The target was the large ribosomal subunit protein eL31 from Thermoprotei.

Target sequence: MSEEGKITRSIHVIPLKRVYWGRRTNRADRAVRLIRKYVRRHFKEAEKIIIDPAVNEYVWSRSREKPPRRVIVEIRFDKEEKTAKVLLIRSSKAKIMSANSK

Starting nanobody, numbered sequentially along the chain: QVQLVESGGGSAQPGGSLRLSCAVSGSSISVIYMGWFRQAPGKQRELVARINIPIGTPNYADSVKGRFTISRDNGWNTVYLQSNSLKPEDSAVYYCNVLIYDEETRDLFHYWGQGTQVTVSS

In silico complex, binder last:
């Protein structure tokens, strides 16, 4: 009955570069399938995978043959509904920092 | 602000063991990867082990496979490197490295620790 205790959230970097190792046709389609396979592999209790339209739009943003080499997503898993929702994280290049406690 | 606390390290005999730990803290962060790189004098920094934090899947350099084990705590903010069957070639400064997503700035950051000396007697 409690909704808050049944939804988990995590941030993932999903590599998509392997679609460039095969045929050029349908690379964006294969990239979306890689995202779905990633979720299926790591969220085995999920019966339904919902990829938010923004993710698909990003993967196709240049062309079918030029998907991004990785995508950063937030995955929300609802245990009660057994549903994984994949949301796009828009982020720049990682910055390098020194994290020293003083 | 993000803080990294490294511990463990020191000296060991060949065949011995050491356990390293690295803890990250900060407000409004999501940890994506944590692990160690090492650098011996005159050599380039190289990956030793890294763990995908939300998934728990480790990745190891070939030179340490079967001897080193990386693990995470239940809170997803501390990782441990159990380093067994140590060799003189493992002597290096070991640097904790963390990839985080900062929820406030909505940026990705790599954080590097100060480094921890590991010395295996020859």

All structures and effects described here came from computation, and none was measured in an experiment.

## Mutant 1: Y33→H and Y111→I

In the starting binder, the first template, Y33 of CDR1 grazed target V13, and Y111 of CDR3 lay against target M97 and A99. The two changes together were predicted to be harmless, and the template was retained. H33 made no stable contact, while I111 reached the same partners as the tyrosine, suggesting that this nonpolar patch did not require a ring.

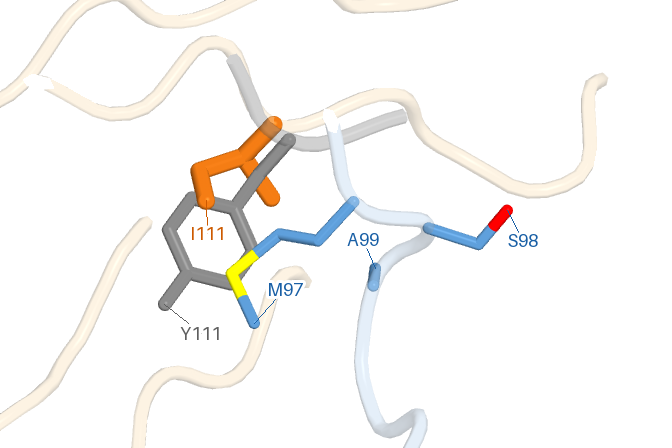
Y111→I beside target M97, S98 and A99, with the old side chain in gray, the new one in orange and target residues in blue. In every panel, a dashed line is a polar contact in that particular model; a bond that most other predictions lack is treated as absent in the text.

## Mutant 2: Y111→W

Tryptophan replaced the tyrosine covering target M97 and A99. The mutant ranked level with the template and was not adopted. W111 touched only M97, and binder framework residue L4 also lost touch with target A99, so the larger ring added no coverage.

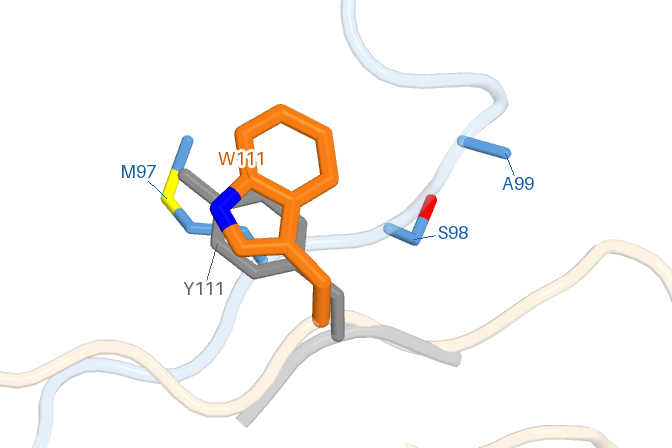
Y111→W with target M97, S98 and A99.

## Mutant 3: S30→N and Y111→P

S30 in CDR1 had brushed target R9 and I11, while Y111 rested on target M97 and A99. This pair ranked worse. N30 settled against I11, but P111 had no lasting contact. Proline may have suited the site poorly because the flanking binder residues, H110 and W112, paired their backbone with a target strand, although its effect was not isolated.

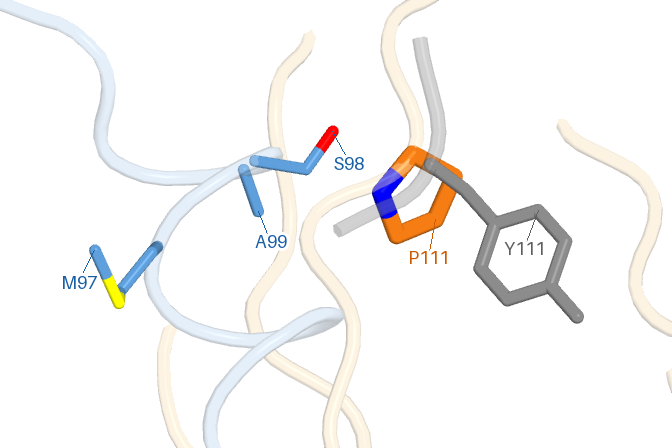
Y111→P with target M97, S98 and A99.

## Mutant 4: N52→Y and T57→Y

These CDR2 residues lay at the edge of the interface, N52 just reaching Y38 and T57 just reaching H42, both helical residues of the target. The mutant came out far behind in the prediction. It could not be placed reliably on the target; one or both rings may have been too bulky for the space.

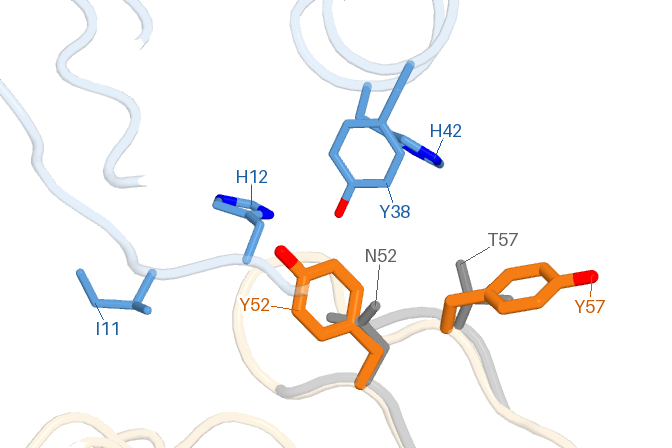
N52→Y and T57→Y laid onto the template's pose, with target I11, H12, Y38 and H42.

## Mutant 5: I55→Y

I55 in CDR2 touched target H12, on a strand, and H42, on a helix. Tyrosine here was predicted to be very harmful. No dependable binding mode emerged, and since the change stood alone, the site probably suited a compact aliphatic group better than a long, rigid ring.

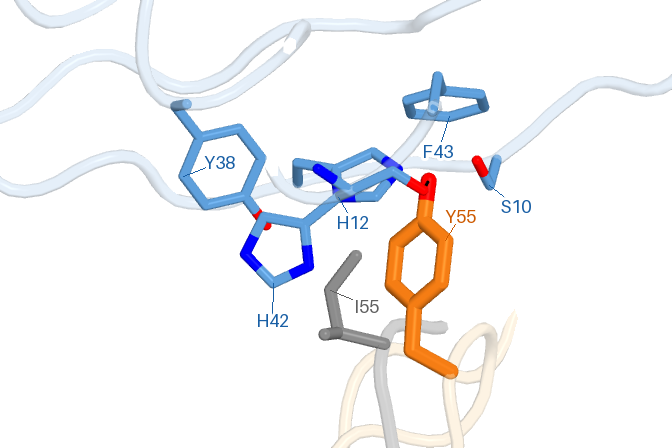
I55→Y with target S10, H12, Y38, H42 and F43.

## Mutant 6: L99→Y and D107→E

In CDR3, L99 skimmed target V13 and A94, and D107 formed a hydrogen bond to target S92 and a salt bridge with K95. The mutant ranked higher and became the template. Y99 sat more firmly against A94, while E107 kept the salt bridge but gave up the bond to S92. Better filling by the ring or the longer reach of glutamate could have accounted for the gain.

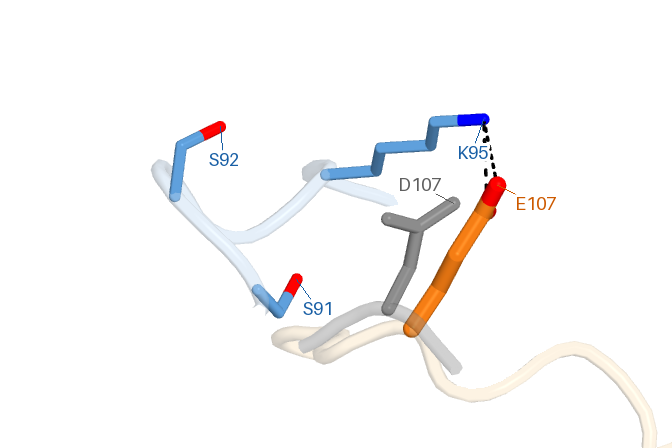
D107→E with target S91, S92 and K95.

## Mutant 7: E103→D and F109→Y

E103 in CDR3 formed a salt bridge with target R9, and F109 lay across target K95 and M97. The pair came out ahead in the prediction and was carried forward. Both new residues kept their predecessors' partners. Elsewhere, binder S30 gained a hydrogen bond to R9, and binder E107 lost its salt bridge with K95. This trade did not clearly explain the improvement.

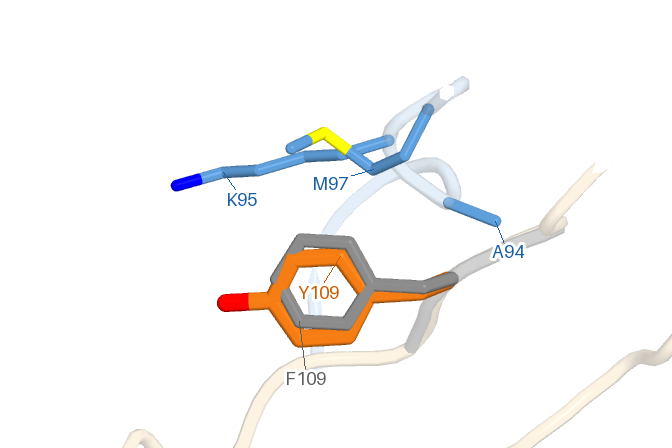
F109→Y with target A94, K95 and M97.

## Mutant 8: S30→M

By now, binder S30 was hydrogen-bonded to target R9 and in contact with I11. With methionine the design ranked better, and it became the new template. M30 stretched along target R9, S10 and I11, and binder E107 picked up a hydrogen bond to target S91. Covering this strand with a flexible, nonpolar chain was apparently worth more than the serine's hydrogen bond.

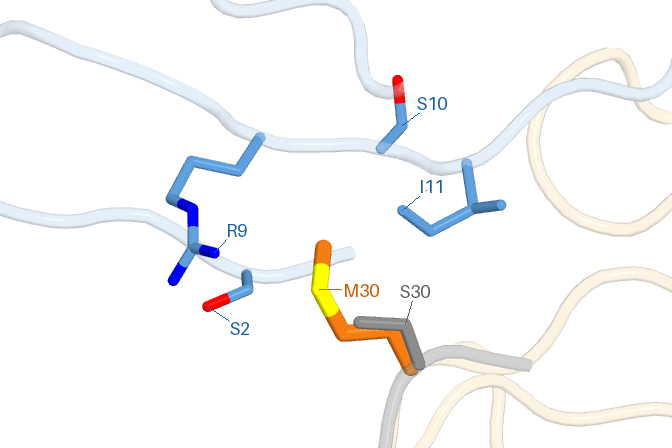
S30→M with target S2, R9, S10 and I11.

## Mutant 9: M30→F

Phenylalanine took the place of the methionine lying along target R9, S10 and I11. The rank was essentially unchanged, so M30 stayed. F30 retained R9 and I11 but not S10; binder P54 also left S10, and framework W76 left target M1. Either large hydrophobic side chain seemed able to serve here.

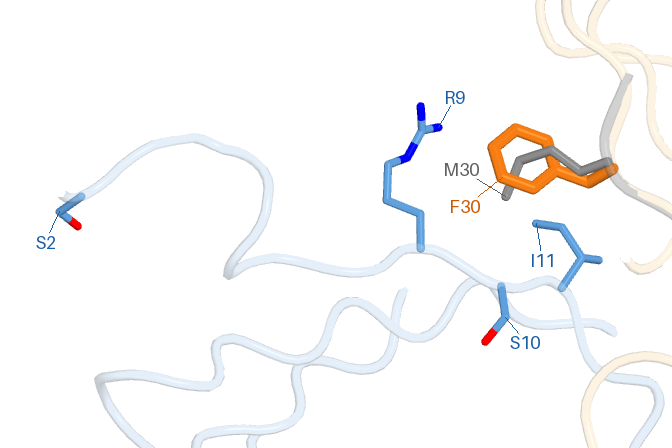
M30→F with target S2, R9, S10 and I11.

## Mutant 10: M30→F and Y99→F

M30 covered target R9 through I11, whereas Y99 now only grazed target V13, I72 and A94. The changes were predicted to be harmless but earned no place in the template. F30 reached target S2, R9 and I11, and F99 and binder L108 met I72, while binder P54 and I55 lost S10 and H12, respectively. The hydroxyl of Y99 appeared dispensable.

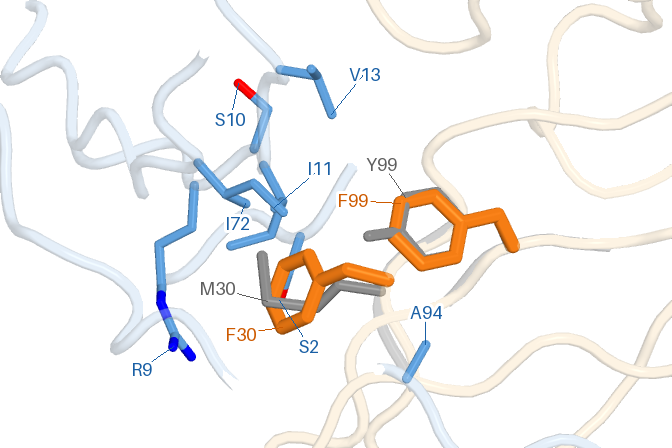
M30→F and Y99→F with target S2, R9, S10, I11, V13, I72 and A94.

## Mutant 11: Y109→R

The ring of binder Y109 rested on target K95 and M97. Arginine ranked far lower. The prediction produced no trustworthy pose, plausibly because the change removed a flat surface suited to the methylenes of lysine and methionine while placing a positive charge near K95.

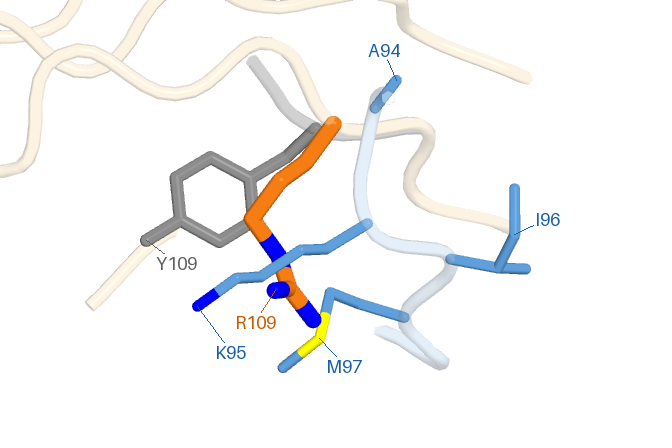
Y109→R laid onto the template's pose, with target A94, K95, I96 and M97.

## Mutant 12: D103→Q and Y109→D

D103 supplied the salt bridge to target R9, and Y109 covered target K95 and M97. The combination was predicted to be very harmful. Q103 still hydrogen-bonded to R9, but D109 only brushed target K93. The binder shifted, its L4 leaving target A99 and its E107 leaving S91 and K95. Either change could have contributed, but a negative charge at 109 did not appear to replace the ring.

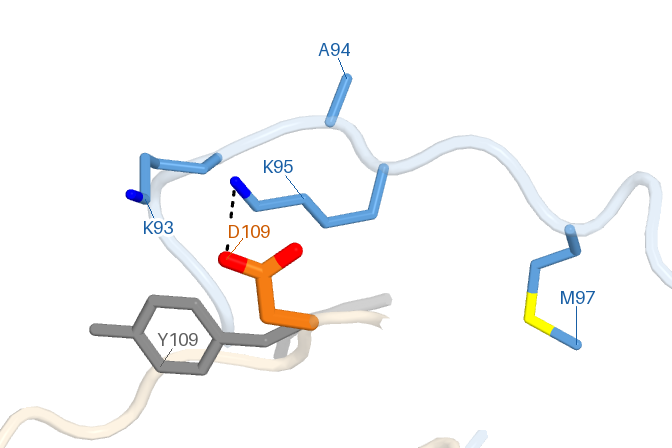
Y109→D with target K93, A94, K95 and M97.

## Mutant 13: I32→L and P54→S

I32 in CDR1 touched target I11, and P54 in CDR2 sat against target S10 and H12. This mutant ranked much worse. L32 kept I11, S54 exchanged the proline's contacts for a hydrogen bond to the I11 backbone, and binder W76 lost target M1. Proline's shape and rigidity may have mattered, though the altered branching at 32 could also have been costly.

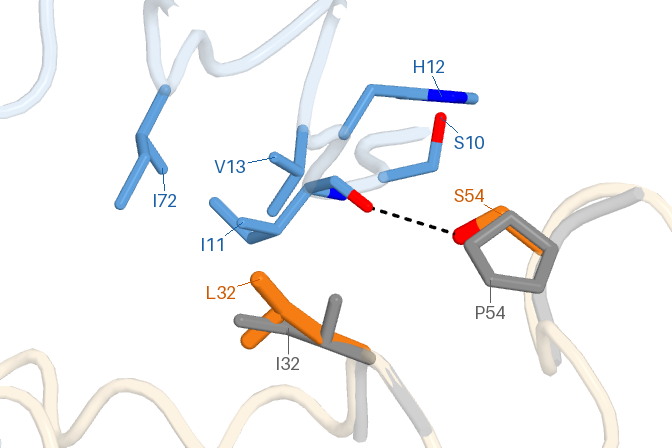
P54→S and I32→L with target S10, I11, H12, V13 and I72.

## Mutant 14: P54→L and Y101→W

P54 lay on target S10 and H12, and Y101 in CDR3 on the hydrophobic target pair I11 and I89. In the prediction, the mutant fell far behind. W101 kept both partners, but L54 hardly reached its own. Binder I55 lost target H12 and Y38, W76 lost M1, and binder R106 came close to the similarly charged target R9. The pattern suggested a disturbed CDR2, without showing which change was responsible.

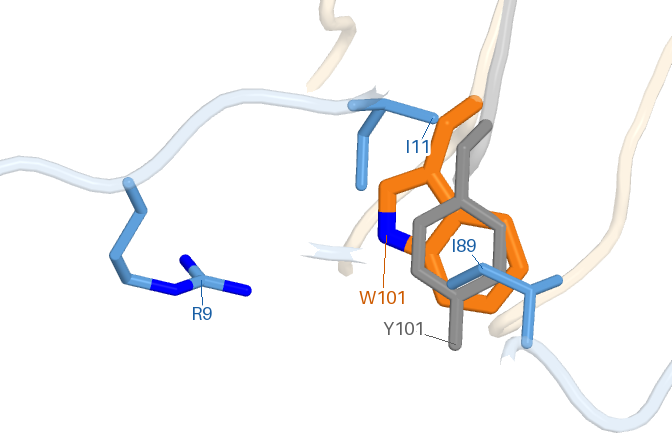
Y101→W with target R9, I11 and I89.

## Mutant 15: M30→F and H110→L

M30 ran along target R9 through I11. H110 in CDR3 made backbone hydrogen bonds with target K95 and M97 and also touched I96. The mutant ranked neither higher nor lower, and the template stood. F30 again held R9 and I11, and L110 preserved the backbone pairing without touching I96. Among smaller shifts, binder Y99 gained target A94 and E107 lost its bond to S91. Histidine itself seemed unnecessary for the pairing.

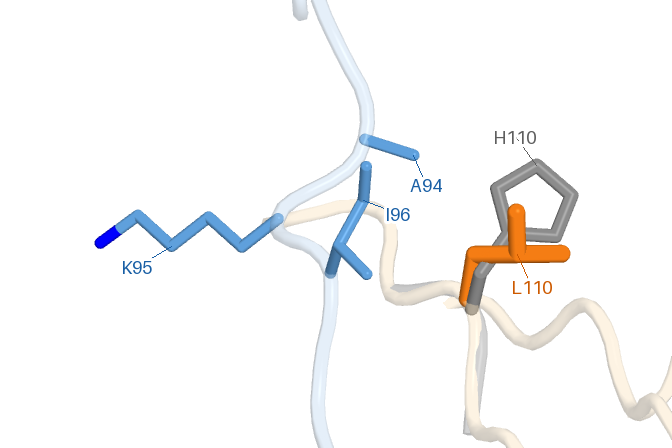
H110→L with target A94, K95 and I96.

## Mutant 16: Y101→F and Y109→F

Binder Y101 contacted target I11 and I89, and Y109 contacted target K95 and M97. Removing both hydroxyls was predicted to be harmless, and the template kept its tyrosines. The phenylalanines held the same partners, so the rings probably did the work. Binder E107 traded its bond to target S91 for a salt bridge with K95, and binder R106 approached target R9.

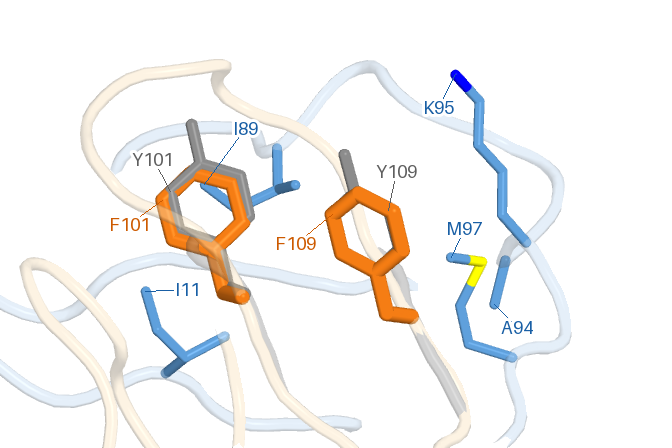
Y109→F and Y101→F with target I11, I89, A94, K95 and M97.

## Mutant 17: H110→A

Alanine replaced the binder histidine that paired with the backbone of target K95 and M97 and leaned on I96. The mutant ranked far lower, with no reliable placement on the target. Because leucine had been tolerated without touching I96, that contact alone was an unlikely explanation. A larger side chain may have been needed to support the extended shape of CDR3.

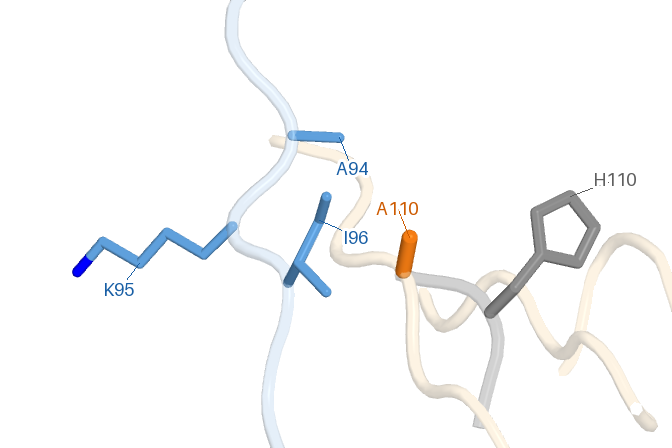
H110→A with target A94, K95 and I96.

## Mutant 18: I55→V and Y109→D

In the template, I55 touched target H12, Y38 and H42, and Y109 spanned target K95 and M97. The pair came out behind in the prediction. The shorter V55 reached only H42, and D109 merely skimmed target A94. Binder L4, E107 and L108 lost contact with target A99, K95 and A94, respectively, although L108 gained I72. Both changes removed nonpolar surface, and either could have caused the decline.

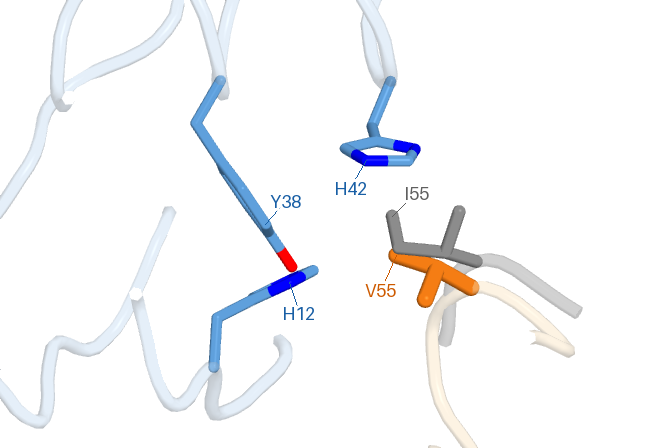
I55→V with target H12, Y38 and H42.

## Mutant 19: Y33→R and D103→Y

Binder Y33 now rested on target V13, and D103 was paired with target R9. These changes were predicted to be harmful. R33 found no steady partner, and Y103 lay against target E74 and hydrogen-bonded to it instead. Binder M30 and P54 lost target S10, which W76 gained, and E107 lost S91. The missing salt bridge was a plausible cause, as was a charge near the nonpolar V13.

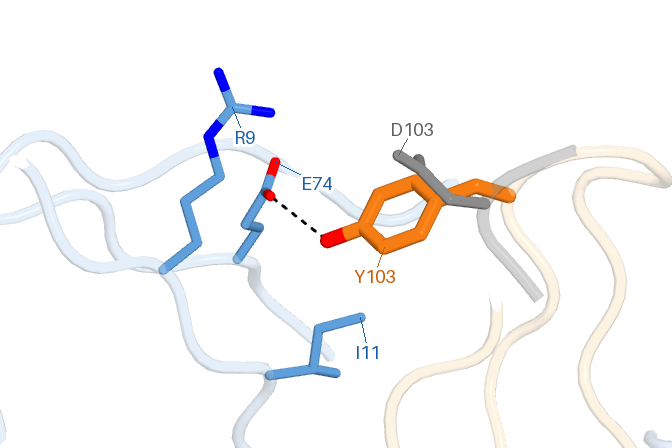
D103→Y with target R9, I11 and E74.

## The resulting design

Mutant 8 was the best overall, carrying S30→M, L99→Y, E103→D, D107→E and F109→Y. It ranked far better than the starting nanobody, and its interface was predicted with moderate confidence.

Final sequence: QVQLVESGGGSAQPGGSLRLSCAVSGSSIMVIYMGWFRQAPGKQRELVARINIPIGTPNYADSVKGRFTISRDNGWNTVYLQSNSLKPEDSAVYYCNVYIYDDETRELYHYWGQGTQVTVSS

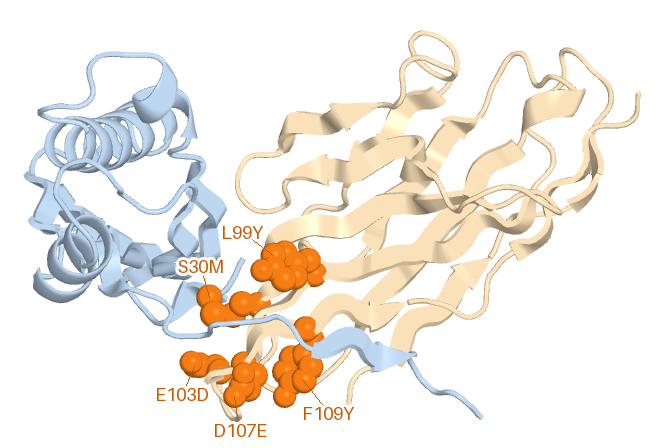
The final complex, with the target in pale blue, the binder in pale orange and side chains differing from the start as orange spheres.

## What the predictions favored

The modelled interface rested on backbone pairing between binder positions 108, 110 and 112 and the target stretch from K95 to A99. Along it, the predictions favored phenylalanine or tyrosine at 109, a substantial side chain such as histidine or leucine at 110, and a hydrophobic group at 111. Arginine at 109 and alanine at 110 were each very harmful, and mutants containing aspartate at 109 or proline at 111 also ranked lower.

On the target strand from R9 to V13, the predictions favored methionine or phenylalanine at binder position 30 and tolerated either tyrosine or phenylalanine at 101. Every mutant that lost the acid at 103, facing R9, came out behind, as did both that replaced P54, though each carried a second change. Binder I55 suited the space among target H12, Y38 and H42, and new tyrosines in that part of CDR2 were best avoided. Overall, the predictions favored well-fitted nonpolar side chains around an intact strand pairing, with an acid beside target R9.